# Side-chain changes in a minibinder against pectate lyase

The target was a pectate lyase from Aspergillaceae.

Target sequence: MKPSFITAILSSIIALTSATPVKKQVFNVGLTFYGVDGSSYGETFPADTTLVKIDNPTVVQSIYSNGGGFCTITGVDGSTVVIAGEGNYTVTPAQAQARGSCDNL

Starting binder sequence: QNNHHHISRRTRRRWMQEIGRTAVRLQKEVSNSKRERAIMIVEKVGKKYLRRLARGEGSLEELARLMARESEREVRRQLQ

A model of the two together, with the target as the first chain:
């Protein structure tokens, strides 16, 4: 068995990863998700447009932002919420959330 | 100094609201599968014009109109 190609590829990937993300500080945006059942959960999003998967089955009716970011949050059934400052944003229709991204404006 | 935004917190809040209003309006004009992309287009144009606002290159009202018009052109061009 010849492991040389696989070893070389893995080594190159590790080296690139180690050298690349050194100094970038990313501001984080926190959002609070309110479920129809009265529960809530929080998620944090780097303010650099990175898409973050949400793995919470809670059926969400609204999302609260304390400000600080411009966010797009997409539900499992296709709802799209644009968060443009502090406030509460209704999810229509209420549904679990699948992913989101935020940016620092 | 440099290209950092030198606008008040109130003006930044108003600008974010203008981007949000435009994004909400334009995402309704595309199919569901394209809504995220429409919003991203509006955000990108909104950041471009925020830099102009911070440099004093127009009033908030004037730049918001220009941003909305350019956003609409870009959504149509890229997604229609």
């Amino acid at each position: 068995m010849k492991p040389s190609f696989i070893t070389a590829i893995l080594s190159s990937i590790i080296a690139l990863t180690s050298a690349t993300p050194v100094k970038k500080q990313v501001f984080n945006v926190g959002l609070t998700f309110y479920g129809v059942d009265g529960s809530s959960y929080g998620e944090t999003f780097p303010a650099d447009t990175t898409l973050v998967k949400i793995d919470n089955p809670t059926v969400v009716q609204s999302i609260y932002s304390n400000g600080g970011g411009f966010c797009t949050i997409t539900g499992v059934d296709g709802s799209t919420v644009v968060i443009a400052g502090e406030g509460n944003y209704t999810v229509t229709p209420a549904q679990a959330q699948a992913r989101g991204s935020c940016d620092n404006l | 100094q440099n290209n950092h935004h030198h606008i008040s917190r109130r003006t930044r809040r108003r600008w974010m609201q203008e981007i949000g209003r435009t994004a909400v309006r334009l995402q309704k004009e595309v199919s569901n599968s394209k809504r995220e992309r429409a919003i991203m287009i509006v955000e990108k144009v909104g950041k471009k014009y925020l830099r102009r606002l911070a440099r004093g290159e127009g009033s908030l009202e004037e730049l918001a109109r220009l941003m909305a018009r350019e956003s609409e052109r870009e959504v149509r061009r890229q997604l229609q």

Nothing was measured in the lab: the structures and the effect of each change were all computed predictions.

## Arg12Lys/Ile39Arg

With Arg12Lys/Ile39Arg, the binder was predicted to hold the target far more loosely than the starting design, which remained the template. In helix 1, Arg12 had lain against the target's C-terminal Leu105 and hydrogen-bonded to its backbone. In helix 2, Ile39 had sat among the target's strand residues Phe70, Thr72, Thr80 and Val82. The variant could not be placed reliably. Burying a charge in that uncharged patch was plausibly costly, but the two changes were not separated.

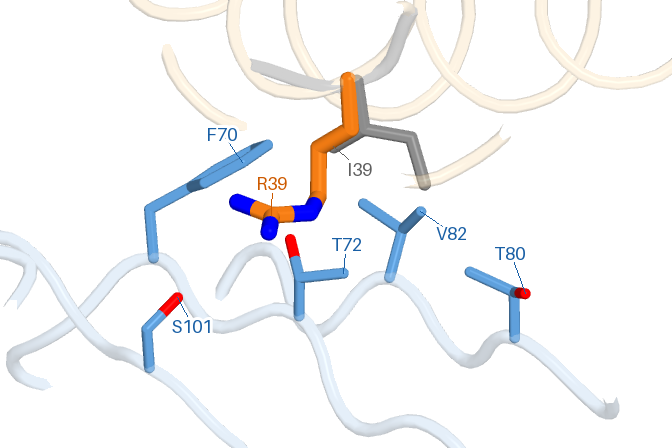
Ile39Arg overlaid on the template's pose near target Phe70, Thr72, Thr80 and Val82, with the old side chain gray, the new one orange and target residues blue. Only one of the repeated predictions is pictured each time, with dashes for its possible hydrogen bonds; the text goes by what most predictions agree on, which may be fewer bonds.

## Glu43Arg

Carrying Glu43Arg, the binder was expected to be about as strong as the template, which was retained. Glu43, in helix 2, had touched the target's Phe70 and Asp103, bringing two negative charges close together. Arginine kept the Phe70 contact, formed a salt bridge with Asp103 and hydrogen-bonded to target Ser101. These favorable-looking contacts did not explain the lack of a gain.

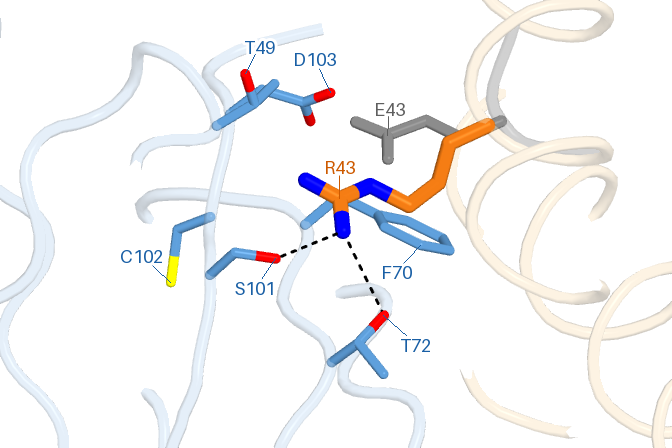
Glu43Arg beside target Phe70, Ser101 and Asp103.

## Ala23Gly

The modelled interaction of the Ala23Gly variant lost much of the template's strength. The methyl group of Ala23, in helix 1, had rested on target Val82, and with glycine no dependable binding mode emerged. Losing that small hydrophobic contact, loosening the helix, or both could have been responsible.

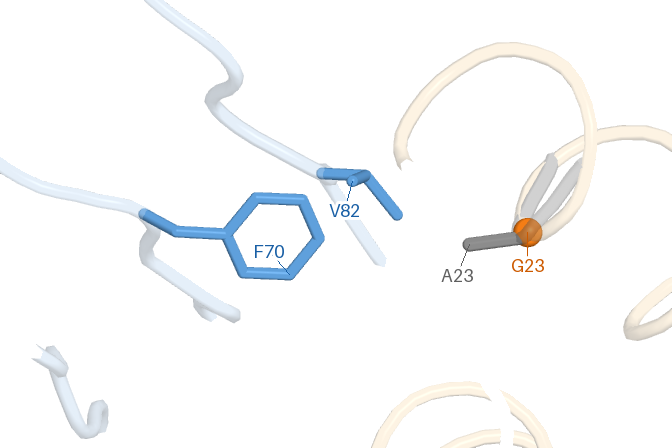
Ala23Gly superimposed on the template's pose, with target Phe70 and Val82.

## Arg12Tyr/Gly20Ile

The Arg12Tyr/Gly20Ile variant's predicted binding fell far short of the template's, and its position on the target was uncertain. It gave up the arginine that bonded to the backbone of target Leu105. It also put a branched side chain on helix 1 where Gly20 had only grazed the target's Phe70, Val82 and Ala84. Either a lost hydrogen bond or crowding might have accounted for the result.

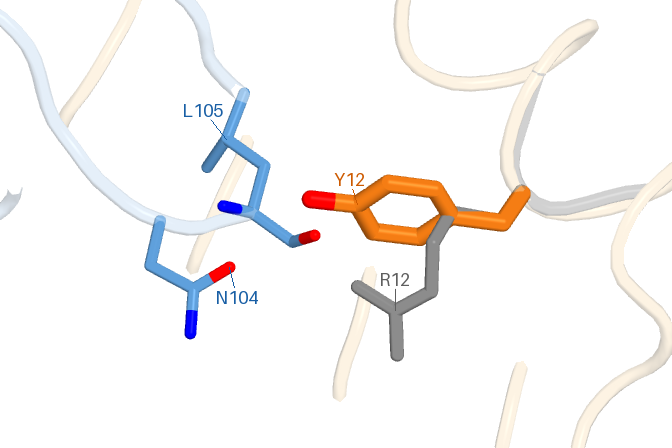
Arg12Tyr overlaid on the template's pose, near target Asn104 and Leu105.

## Met16His

With Met16His included, the binder was expected to underperform the template by a wide margin. Met16 had reached from helix 1 across the target's Gly69, Phe70, Ala84 and Leu105, whereas the histidine variant had no convincing placement. A flexible, nonpolar side chain probably fitted this largely hydrophobic surface better than a rigid, polar ring could.

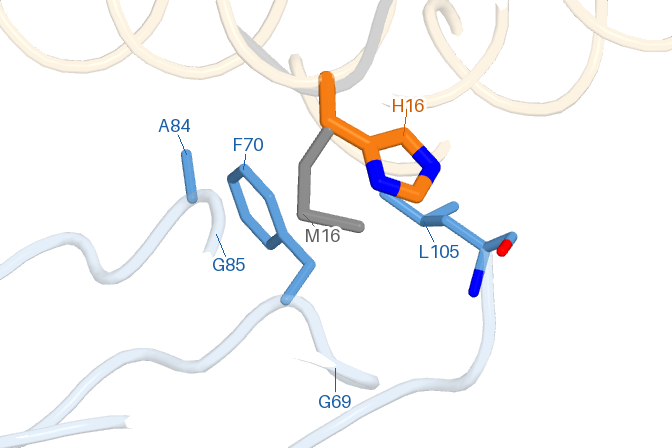
Met16His set onto the template's pose among target Gly69, Phe70, Ala84 and Leu105.

## Gln17Lys/Arg35Tyr

After Gln17Lys/Arg35Tyr, the computed affinity was much lower, and the pair was dropped. Position 17, in helix 1, only brushed target Ala84 as either glutamine or lysine. In helix 2, Tyr35 settled against target Thr80, which Arg35 had scarcely reached. The contacts did not account for the loss, and neither change could be singled out.

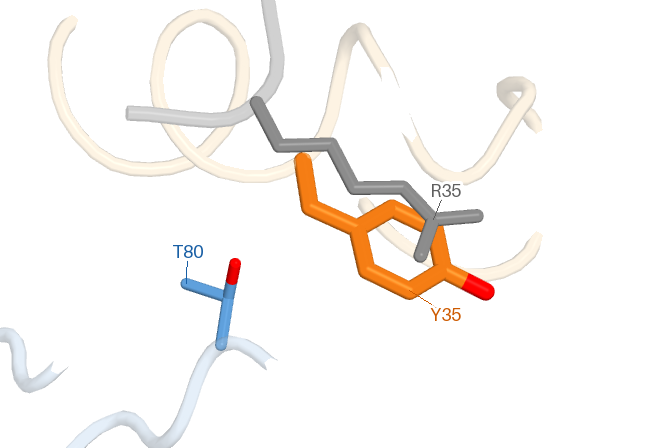
Arg35Tyr next to target Thr80.

## Arg12Leu

Arg12Leu was predicted to make the binder hold the target far more loosely, with no well-defined complex. Leucine offered hydrophobic surface but could not replace the hydrogen bond from arginine's side chain to the backbone of target Leu105. Because this change came alone, it suggested that position 12 depended on arginine's reach and polar tip, consistent with both earlier pairs that replaced it.

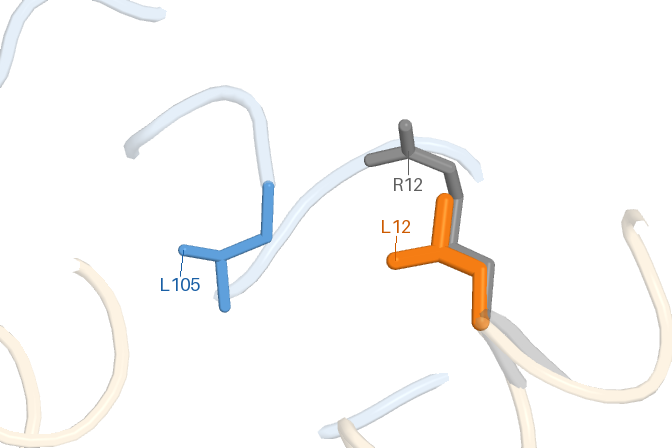
Arg12Leu superimposed on the template's pose beside target Leu105.

## Asn32Gln

Carrying Asn32Gln, the design was predicted to be a stronger binder, and it became the template. Asn32, in helix 2, had made no consistent contact with the target. Gln32 hydrogen-bonded to the backbone of the target's loop residue Asp77 and lay against neighboring Gly78. One extra methylene apparently brought the same amide group within reach.

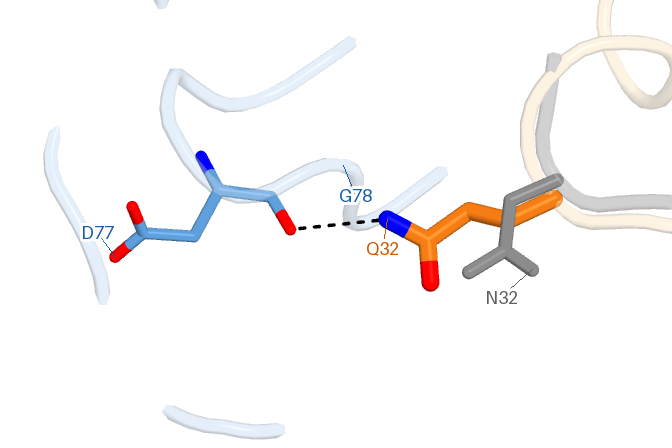
Asn32Gln with target Asp77 and Gly78.

## Ala23Lys

The interaction computed for the Ala23Lys variant was far weaker than the template's. Alanine had fitted against target Val82, while the lysine variant could not be positioned with any certainty. Taken with the glycine result, this suggested a close-fitting spot that suited a small nonpolar group and could not accommodate a long, charged one.

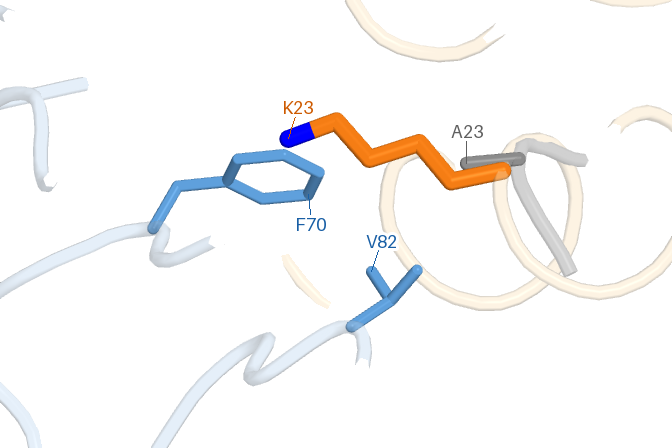
Ala23Lys overlaid on the template's pose, near target Phe70 and Val82.

## Ile19Met/Ile39Val

The Ile19Met/Ile39Val variant outperformed the template in predicted binding, and both changes were carried forward. Met19, in helix 1, touched target Phe70 and Leu105 as isoleucine had. The smaller Val39 kept target Phe70, Thr72 and Val82 but let go of Thr80.

Elsewhere, binder Gln32 gained a hydrogen bond to the backbone of target Gly78, and binder Leu50 met target Leu105. The binder's Arg12 and Glu36 stopped packing against target Leu105 and Thr74, respectively, though their hydrogen bonds survived. Reshaping the hydrophobic side chains around Phe70 may have let the helices settle differently, but the credit belonged to the pair.

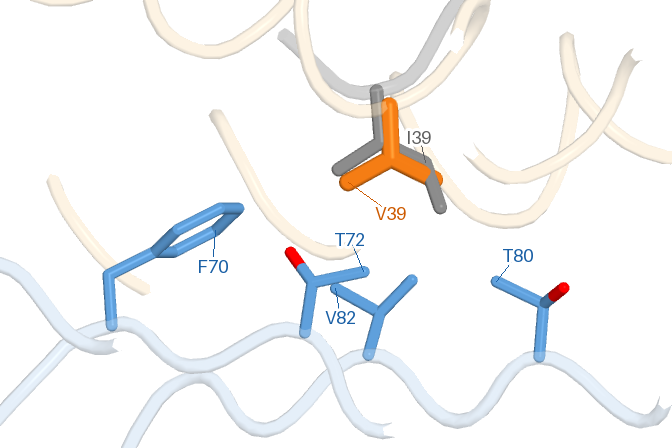
Ile39Val among target Phe70, Thr72, Thr80 and Val82.

## Glu36Asp

With Glu36Asp in place, the binder was expected to underperform the template. From helix 2, Glu36 had made a hydrogen bond to target Thr74 and a salt bridge with target Arg99. Aspartate only skimmed those residues and nearby Thr72. The charge was unchanged, so the shorter reach was the likely cause.

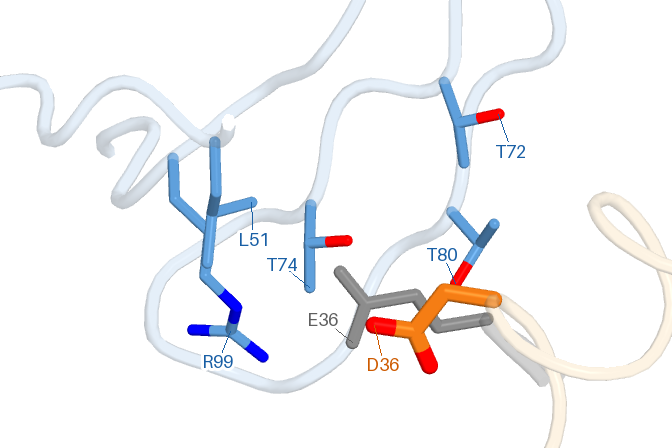
Glu36Asp facing target Thr72, Thr74 and Arg99.

## Gln27Asp/Lys47Ser

After Gln27Asp/Lys47Ser, the predicted affinity dropped steeply, and no trustworthy arrangement of the complex remained. Gln27, in helix 1, had made only glancing contact with target Thr80 and Val82. Lys47, in helix 2, had formed a salt bridge with target Asp103 and leaned on target Leu105. Short, neutral serine could not supply that bridge, although the new charge at position 27 might also have contributed.

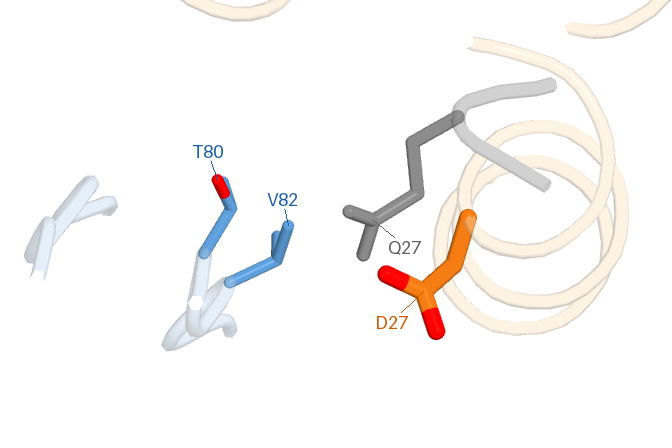
Gln27Asp set onto the template's pose, with target Thr80 and Val82.

## Gln17Arg

With Gln17Arg, the binder was predicted to hold the target much as the template did, and the change was not kept. Both side chains made only marginal contact with target Ala84. This tolerance of a positive charge hinted that Arg35Tyr had been the costly half of Gln17Lys/Arg35Tyr, though both the residue at position 17 and the template differed.

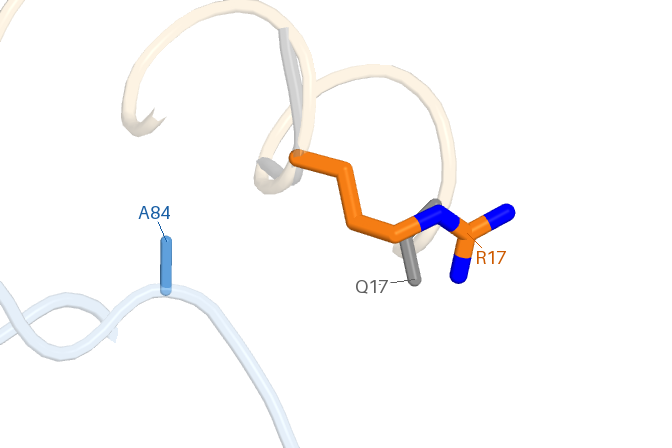
Gln17Arg near target Ala84.

## Thr22Val/Gln32Lys

Carrying Thr22Val/Gln32Lys, the binder was modelled as about equal in strength to the template, which stayed in place. Position 22, in helix 1, had no lasting target contact before or after. Lys32 kept the hydrogen bond to the backbone of target Asp77 and still lay against target Gly78, but no longer bonded to it. A long hydrogen-bond donor seemed sufficient here, unless the two changes offset each other.

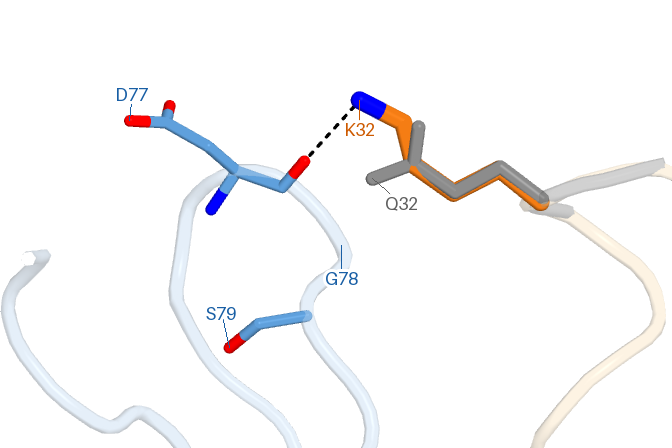
Gln32Lys beside target Asp77, Gly78 and Ser79.

## Glu43Leu

The predicted interaction of the Glu43Leu variant gained strength, making it the new template. Glu43 had touched target Phe70 while holding its charge near target Asp103, and leucine nestled against both without that repulsion. Binder His4 also gained a hydrogen bond to the backbone of target Leu105, and binder Met40 met target Thr72, while binder Gln32 lost its bond to target Gly78.

Arginine had also removed the repulsion, on an earlier template, without any benefit. The gain therefore probably owed more to a nonpolar fit beside the phenyl ring than to charge alone.

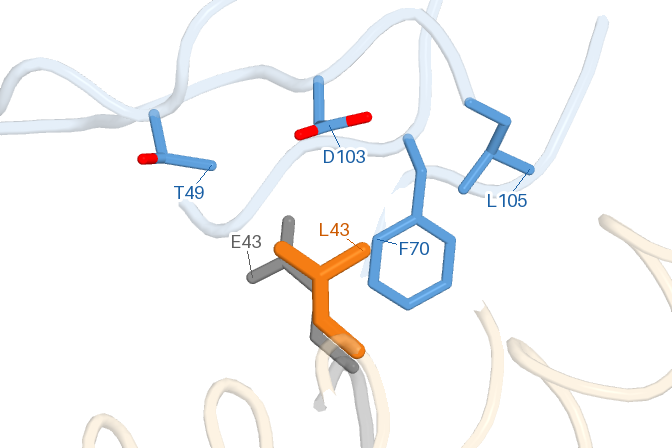
Glu43Leu with target Phe70, Asp103 and Leu105.

## Met40Asn

The Met40Asn variant's computed binding paralleled the template's, and methionine was retained. Met40, in helix 2, had rested on target Thr72, which the shorter, polar asparagine hardly reached. That contact evidently contributed little.

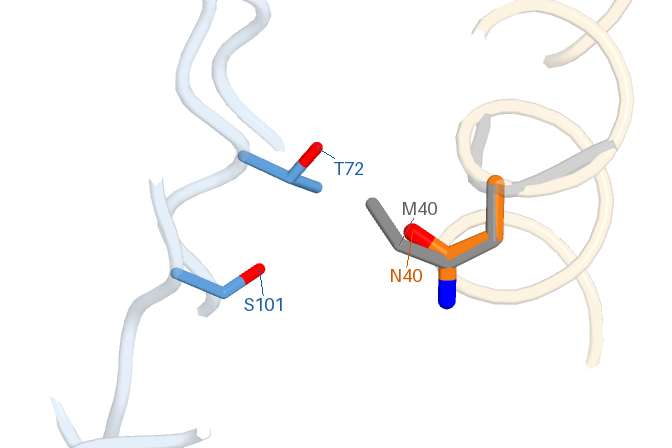
Met40Asn near target Thr72 and Ser101.

## Met40Ala

With Met40Ala included, the binder was expected to track the template closely, and the template again stood. Alanine lost the contact with target Thr72, and the hydrogen bond from binder His4 to target Leu105 disappeared too. Both contacts had arrived with Glu43Leu, so their apparent dispensability supported the idea that Leu43 helped through its own packing.

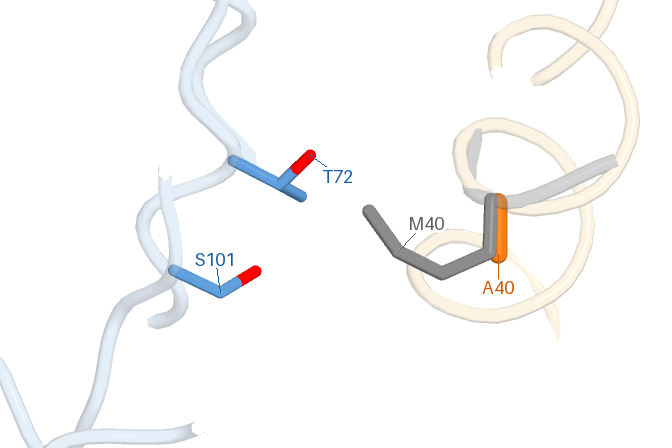
Met40Ala with target Thr72 and Ser101.

## The resulting design

The best design overall was the Glu43Leu variant, which carried Ile19Met/Asn32Gln/Ile39Val/Glu43Leu relative to the start. It was predicted to bind far better than the starting design, and its interface was modelled with confidence.

Final binder sequence: QNNHHHISRRTRRRWMQEMGRTAVRLQKEVSQSKRERAVMIVLKVGKKYLRRLARGEGSLEELARLMARESEREVRRQLQ

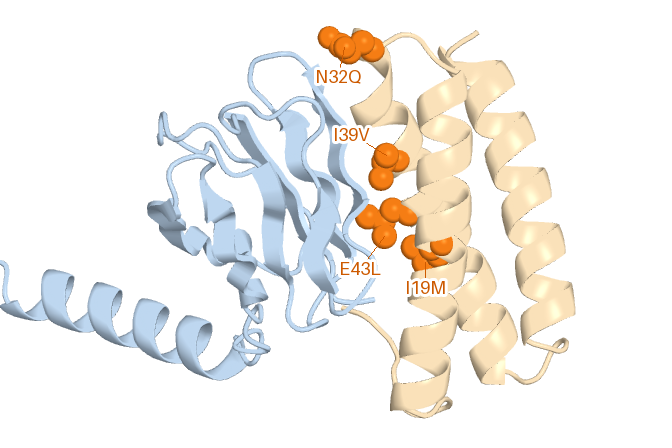
The whole final complex, with the target pale blue, the binder pale orange and the side chains that differ from the start as orange spheres.

## What this target wanted from a binder

The predictions favored two helices laying a nonpolar face over the target's Phe70, Val82, Ala84 and Leu105. On the binder, that meant flexible methionine at 16, small alanine at 23 beside Val24, leucine at 43, and methionine at 19 together with valine at 39.

Around this core, they favored polar side chains long enough to reach their partners. Binder Arg12 bonded to the backbone of target Leu105, and glutamine at 32, or probably lysine, to that of target Asp77. Binder Glu36 engaged target Thr74 and Arg99. Binder Lys47 paired with target Asp103, though it was never changed alone. Binder position 40 tolerated smaller residues, and position 17 accepted arginine.

The predictions argued against leucine at 12, histidine at 16, glycine or lysine at 23, and a shortened acid at 36. Lysine or tyrosine at 12, bulk at 20, aspartate at 27, tyrosine at 35, arginine at 39 and serine at 47 were also suspect, but only from paired changes. Overall, they favored a closely fitting, uncharged center, with long polar side chains kept to the rim.